Side-chain swaps in an antibody Fv against a DUF503 protein

The binder covers a mostly helical surface of a DUF503 domain-containing protein from Bacillota. One helix presents lysines and arginines and runs into a short loop. Another offers both positive and negative charges, along with an exposed phenylalanine. All structures and binding effects here come from computation, with nothing measured, and they may be mistaken.

Target: MKHRLGLLSLELHFPLAHSLKDKRAIVKSLIAKIRGRFNVSVAEVGHQEVWQRARIVIAVVSGNALEVEKTFAAITNFVESALAEGTILDATEELF

Starting Fv: VH: QVQLQESGAEVMKPGASVKISCKATGYTFTDYMMEWMKQRPGGGLEYIGEIDPDNGITYYNEKFKGKATFTADTSSNTAYMQLSSLTSEDSAVYYCARYDNKESYWGQGTTLTVSS VL: DIELTQSPATLSVTPGDSVSLSCRASQSVYSKLHWYQQKSHEPPRLLIKYASTLASGIPSRFSGSGSGTDFTLSINSVETEDFGMYFCGQSDDLPFTFGGGTKLEIK

Heavy-chain residues carry the prefix H: and light-chain residues L:, while target residues have none. Numbering is sequential along each chain and follows no antibody scheme. At the start, the heavy chain lies against the stretch from Ser29 to Phe38 and reaches Phe78 and Ala82. The light chain meets Asn39, Asn64, Glu67 and Lys70. Each mutant is built on the incumbent, the best design so far, and compared with it.

L:Asp93→Gly, in CDR-L3, is expected to reduce affinity. The aspartate forms a salt bridge with Lys70, which glycine, having no side chain, cannot supply. The mutant has no reliable pose, so the missing charge is only a likely explanation.

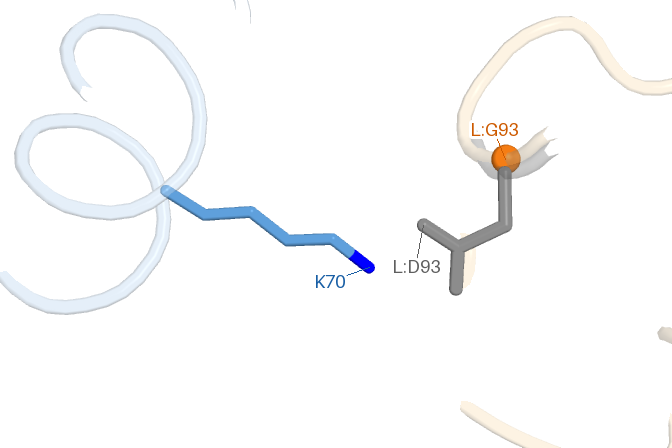
L:Asp93→Gly beside Lys70, with the old side chain gray, the new one orange and target residues blue, as in all the close-ups. These views use one predicted model apiece and draw its polar contacts as dashes; the text counts only contacts that most of the models share.

Next door, L:Asp92→Gln is predicted to diminish binding sharply. This aspartate both rests against Lys70 and pairs with its charge. Glutamine is longer and neutral, and the model cannot place the resulting Fv with confidence. Lys70 seems to favor having both acidic partners.

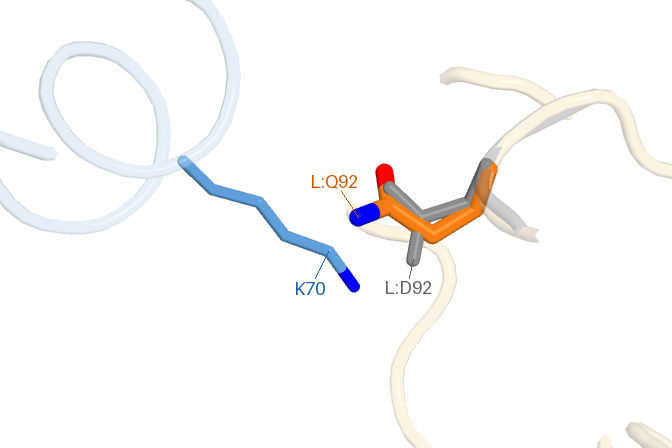
L:Asp92→Gln near Lys70, with the mutant laid onto the earlier design's pose.

With L:Tyr50→Asn in CDR-L2, the Fv is far less likely to bind, by the model. The tyrosine lies against Asn39 in the target's loop. No dependable pose emerges for the mutant, but a small amide presumably cannot cover the surface that the ring does.

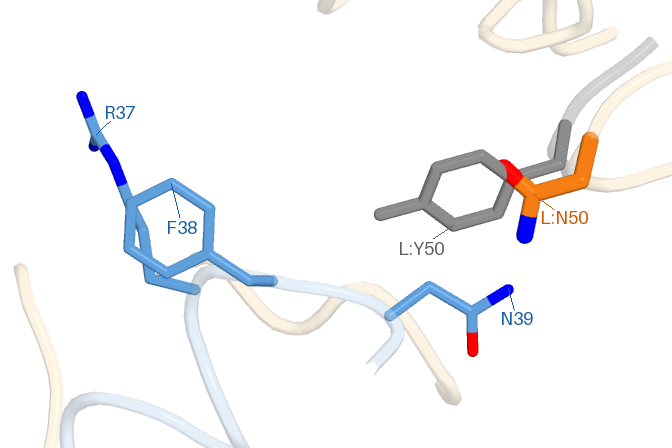
L:Tyr50→Asn by Arg37, Phe38 and Asn39.

H:Asn101→Val, in CDR-H3, scores level with the incumbent. The asparagine hydrogen-bonds to the backbone of Arg35, Gly36 and Phe38, where the helix ends, and also leans on Phe38. Valine gives up those side-chain bonds, but keeps the backbone-to-backbone bond with Gly36 and packs against Phe38 and Asn39. Elsewhere, H:Asp31 settles against Ser29. The added packing may offset the lost polar bonds. The starting design remains the incumbent.

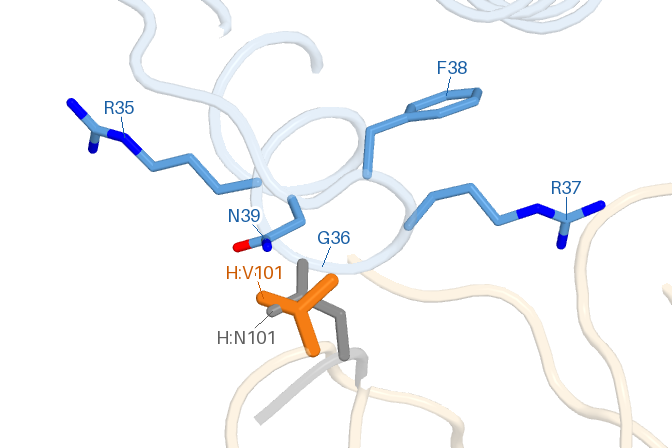
H:Asn101→Val beside the target stretch from Arg35 to Asn39.

H:Tyr99→Leu, in the same loop, is expected to enhance affinity. The tyrosine lies over Gly36 and Arg37 and hydrogen-bonds to the Arg37 backbone, whereas leucine only grazes Gly36. The gains appear elsewhere: H:Glu35 forms a salt bridge with Arg37, H:Thr30 makes a backbone hydrogen bond to Lys33, and H:Asp31 packs against Ser29. H:Asn101 loses a hydrogen bond to the Gly36 backbone. Removing the bulky ring may let the heavy chain seat better around Arg37. This mutant becomes the incumbent.

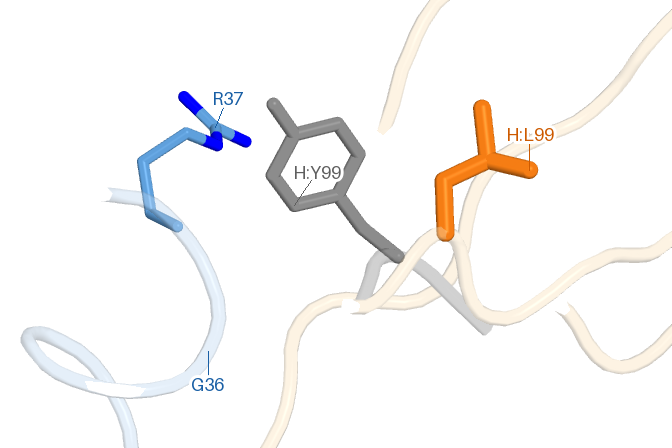
H:Tyr99→Leu next to Gly36 and Arg37.

H:Asp52→Ser, in CDR-H2, scores far below the new incumbent. The aspartate sits against Lys33 and forms a salt bridge with it. Serine is shorter and uncharged, and the mutant's placement is uncertain. A hydroxyl is probably a poor substitute for a carboxylate beside this lysine.

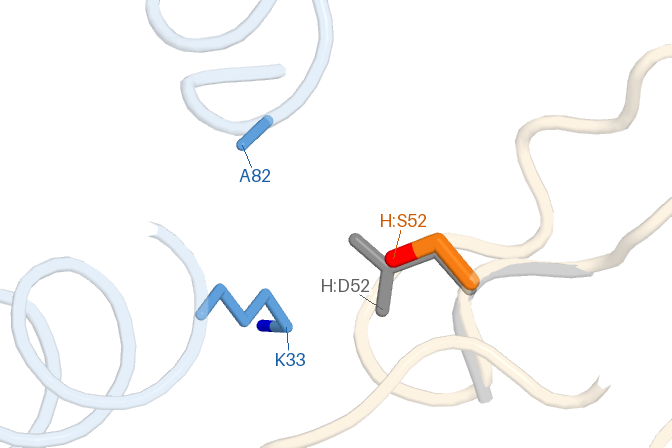
H:Asp52→Ser near Lys33 and Ala82, with the mutant superposed on the earlier design's pose.

For H:Asp54→Phe, the prediction is a steep fall in affinity. This aspartate is another salt-bridge partner of Lys33. Phenylalanine removes the charge and brings a large nonpolar ring to a polar spot. Either could be responsible, and there is no trustworthy pose to separate them.

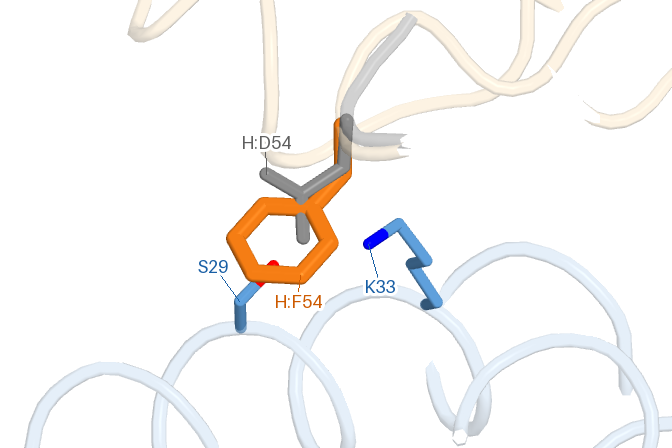
H:Asp54→Phe near Ser29 and Lys33, with the mutant laid onto the earlier design's pose.

L:Tyr30→His, in CDR-L1, makes binding much less likely, by the model. The tyrosine rests on Asn64 and Glu67. Histidine is also aromatic, but smaller and more polar, and the mutant finds no convincing pose. Having a ring here is apparently not enough.

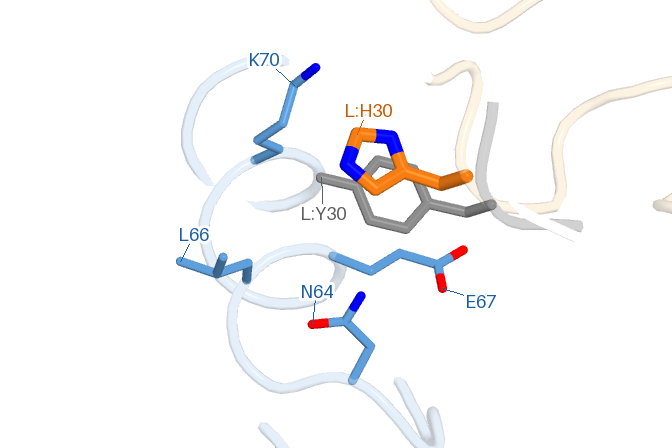
L:Tyr30→His by Asn64, Leu66, Glu67 and Lys70.

L:Tyr30→Lys also scores far below the incumbent. Lysine could in principle pair with Glu67, but the model offers no firm pose to support that. A flexible charged chain may be a poor replacement for the tyrosine's flat face, especially with the target's Lys70 nearby.

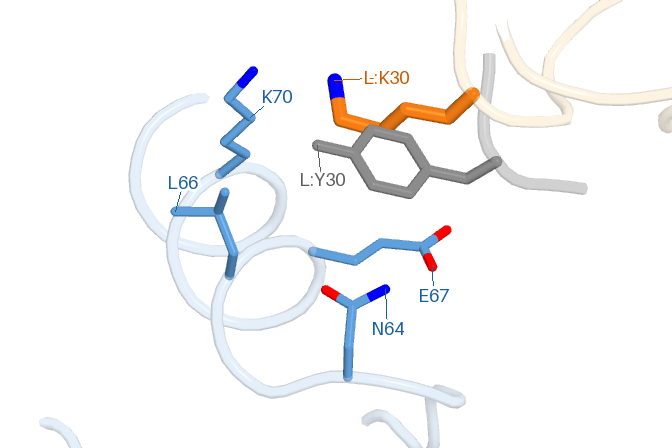
L:Tyr30→Lys among Asn64, Leu66, Glu67 and Lys70.

The combination of H:Asp54→Glu, H:Lys102→Gln and H:Ser104→Asp leaves predicted binding about where it was. Glutamate keeps the salt bridge with Lys33 and adds a hydrogen bond to Ser29. The two CDR-H3 positions make no lasting contact with the target, before or after. The individual effects cannot be told apart, and none of these swaps is carried forward from this mutant.

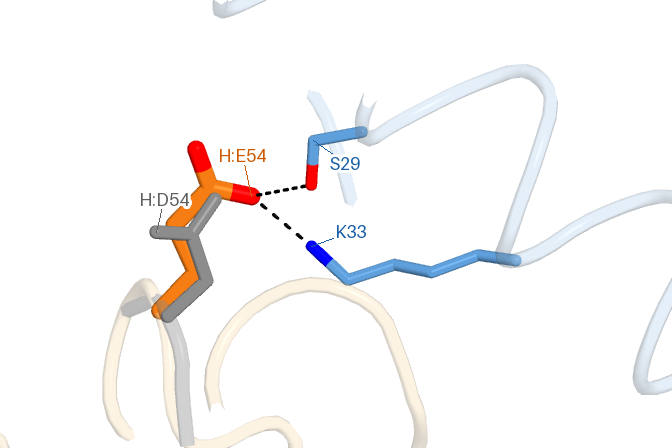
H:Asp54→Glu, one of the mutant's three swaps, with Ser29 and Lys33.

H:Asn55→Phe, in CDR-H2, is predicted to diminish binding. The asparagine hydrogen-bonds to the backbone of Ala82 and packs against Ala84. Phenylalanine retains only the Ala84 contact. Exposed backbone at the end of a helix often suits a polar partner, and the ring's extra bulk does not seem to repay the lost bond.

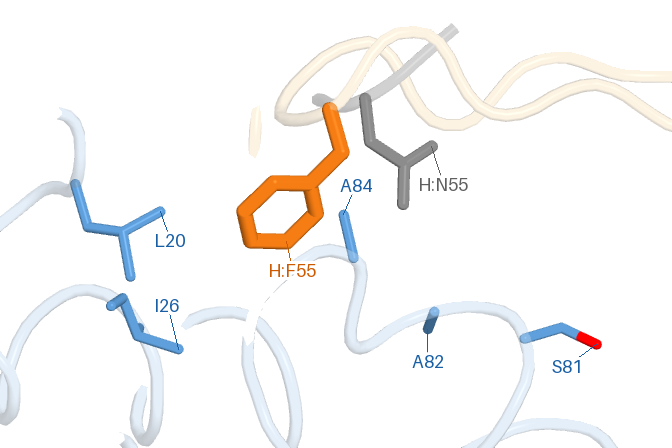
H:Asn55→Phe near Ser81, Ala82 and Ala84, with Leu20 and Ile26 also drawn.

H:Asp31→Tyr, in CDR-H1, is predicted to boost binding. The aspartate hydrogen-bonds to Ser29 and touches both Ser29 and Ala32. Tyrosine drops that bond but spreads across Lys28, Ser29 and Ala32, while H:Asp54 picks up a hydrogen bond to Ser29. The small serine and alanine plausibly leave room for a ring to lie along the helix, and the serine still has a polar partner. The incumbent now carries H:Tyr31 and H:Leu99.

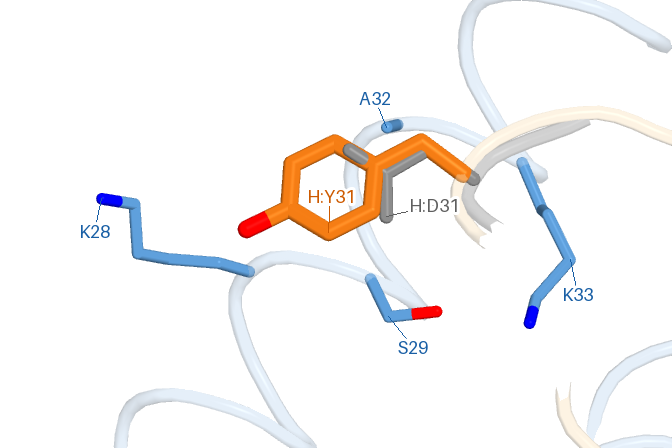
H:Asp31→Tyr against Lys28, Ser29, Ala32 and Lys33.

L:Tyr30→Arg is expected to reduce affinity greatly. Arginine has a flat end group and a charge opposite to that of Glu67, yet it yields no credible pose in place of the tyrosine. As with lysine, the likely lesson is that positive charge does not replace the packing over Asn64 and Glu67.

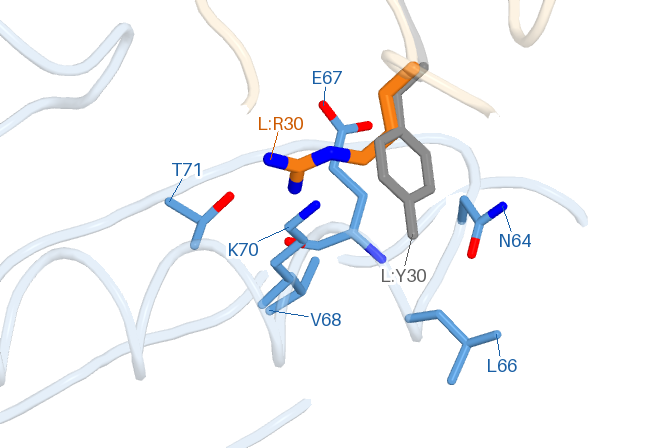
L:Tyr30→Arg near Asn64, Glu67, Lys70 and Thr71, with the mutant overlaid on the earlier design's pose.

H:Thr30→Ile, in CDR-H1, makes no appreciable difference to predicted affinity. In the incumbent, this position has a backbone hydrogen bond to Ser29, and isoleucine preserves it. The side chain appears to matter little, and the incumbent stays.

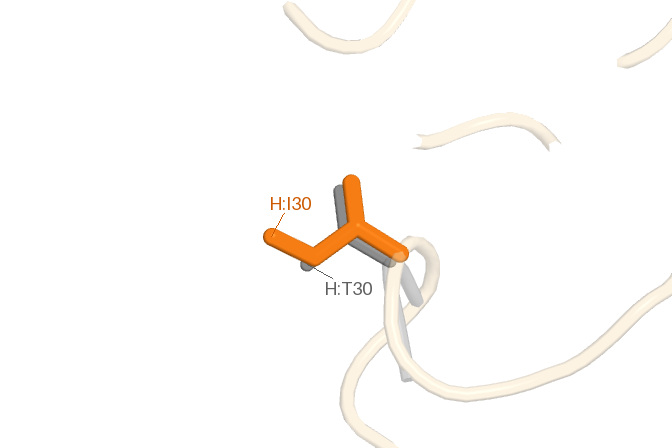
H:Thr30→Ile, with no target residue close enough to be drawn.

H:Asp54→Glu, now on its own, scores above the incumbent. Both acids hydrogen-bond to Ser29 and form a salt bridge with Lys33, but the longer glutamate also packs against the lysine. H:Thr30 loses its backbone bond to Ser29. The extra methylene probably improves the fit while keeping the charge. The earlier mutant containing this swap showed no gain, but it included two other changes and lacked H:Tyr31, so context may matter. H:Glu54 joins the incumbent.

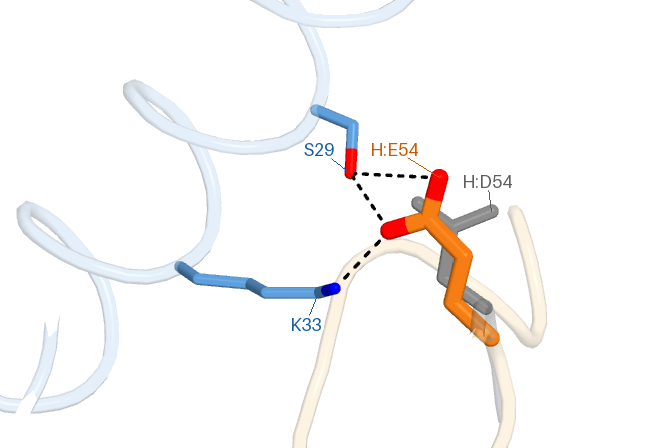
H:Asp54→Glu alone, beside Ser29 and Lys33.

Together, H:Thr30→Ile, H:Ile57→Val and L:Asp93→Glu are expected to enhance affinity. H:Thr30 only skims Ser29 and Lys33, and the isoleucine just brushes Lys33. In CDR-H2, H:Ile57 packs against Ser81, which the smaller valine hardly reaches. L:Glu93 keeps the salt bridge with Lys70 and adds packing against it. That resembles the change at H:Glu54, but this mutant cannot show which swap is responsible. H:Thr30→Ile was neutral alone in an earlier incumbent, and the others were not tried separately. All three are carried forward.

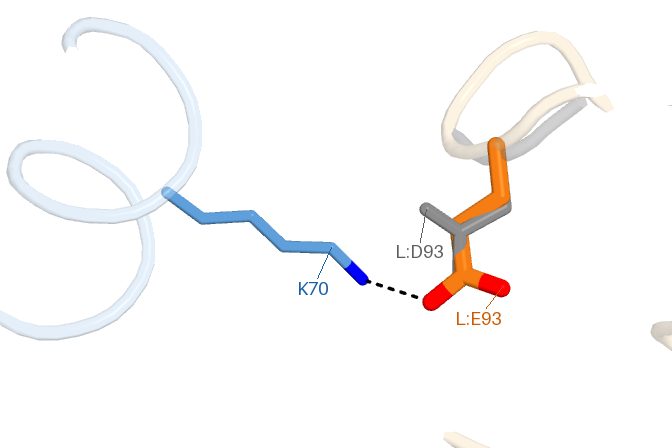
L:Asp93→Glu, one of the mutant's three swaps, beside Lys70.

Tried again on this incumbent, H:Asp52→Ser is predicted to diminish binding severely. The aspartate's packing and salt bridge with Lys33 disappear, and the Fv adopts a different pose in which the serine touches and hydrogen-bonds to His47. The shift suggests that the aspartate helps hold the Fv in place, a role that H:Glu54 cannot fill alone.

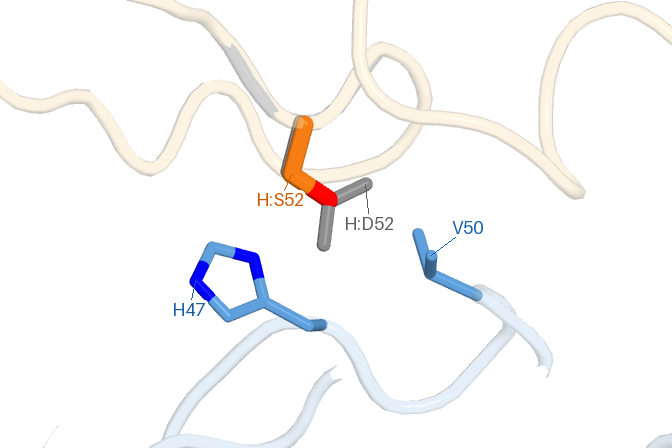
H:Asp52→Ser near His47 and Val50, with the old binder laid onto the new pose.

L:Tyr30→Leu scores below the incumbent. Leucine keeps the tyrosine's contact with Glu67 but no longer packs against Asn64. Nearby, L:Lys32 loses its salt bridge with Glu67 and its hydrogen bond to Thr71. New hydrogen bonds, from L:Ser31 to Glu67 and from H:Asn101 to the Gly36 backbone, apparently do not compensate. The drop is milder than those seen with histidine, lysine or arginine on earlier incumbents, perhaps because a nonpolar side chain preserves part of the packing. The tyrosine stays.

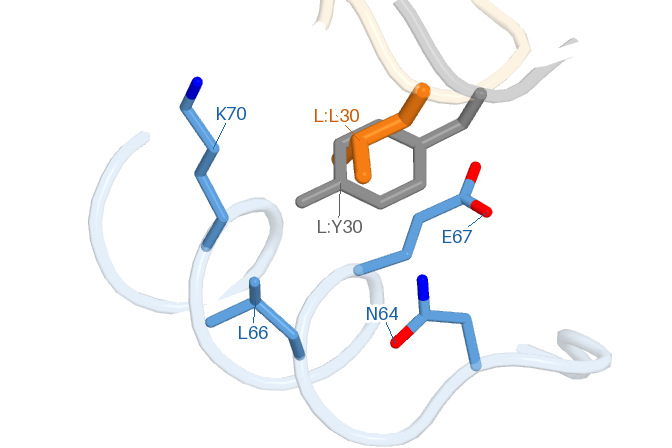
L:Tyr30→Leu by Asn64, Leu66, Glu67 and Lys70.

The best design overall carries H:Thr30→Ile, H:Asp31→Tyr, H:Asp54→Glu, H:Ile57→Val, H:Tyr99→Leu and L:Asp93→Glu. It scores far above the starting Fv, and the model is confident in its interface.

Final Fv: VH: QVQLQESGAEVMKPGASVKISCKATGYTFIYYMMEWMKQRPGGGLEYIGEIDPENGVTYYNEKFKGKATFTADTSSNTAYMQLSSLTSEDSAVYYCARLDNKESYWGQGTTLTVSS VL: DIELTQSPATLSVTPGDSVSLSCRASQSVYSKLHWYQQKSHEPPRLLIKYASTLASGIPSRFSGSGSGTDFTLSINSVETEDFGMYFCGQSDELPFTFGGGTKLEIK

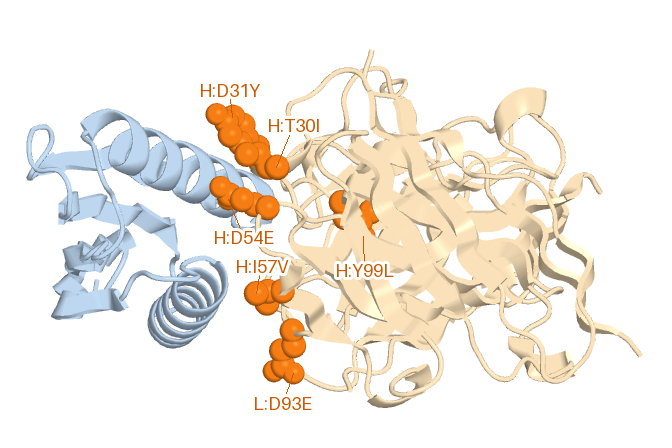
The whole final complex, with the target pale blue, the binder pale orange and side chains that differ from the start as orange spheres.

The predictions favor a binder that meets this target's lysines with acids. Lys33 takes H:Asp52 and H:Glu54, and Lys70 takes L:Asp92 and L:Glu93. Every neutral replacement tried at these positions is expected to reduce affinity. Glutamate's extra reach is favored at H:54 and is at least compatible with improvement at L:93. Arg37 also has an acidic partner in H:Glu50, and L:Phe96 packs against it, while H:Met33 rests on Phe78. These three binder positions are untested.

Tyrosine is the preferred side chain at H:31 over Lys28, Ser29 and Ala32, at L:30 over Asn64 and Glu67, and at L:50 against Asn39. Beside L:Tyr30, L:Lys32 supplies the positive charge for Glu67. The backbone around Ser81 and Ala82 suits the amide of H:Asn55, whereas H:101 accepts asparagine or valine and H:30 accepts threonine or isoleucine.

By the model, the changes to avoid are removing the acids that face the lysines, putting a smaller or positively charged residue at L:30, shrinking L:50 to asparagine, and placing phenylalanine at H:54 or H:55. Bulk is not favored everywhere: at H:99, beside Gly36 and Arg37, leucine scores above tyrosine even though it touches less of the target.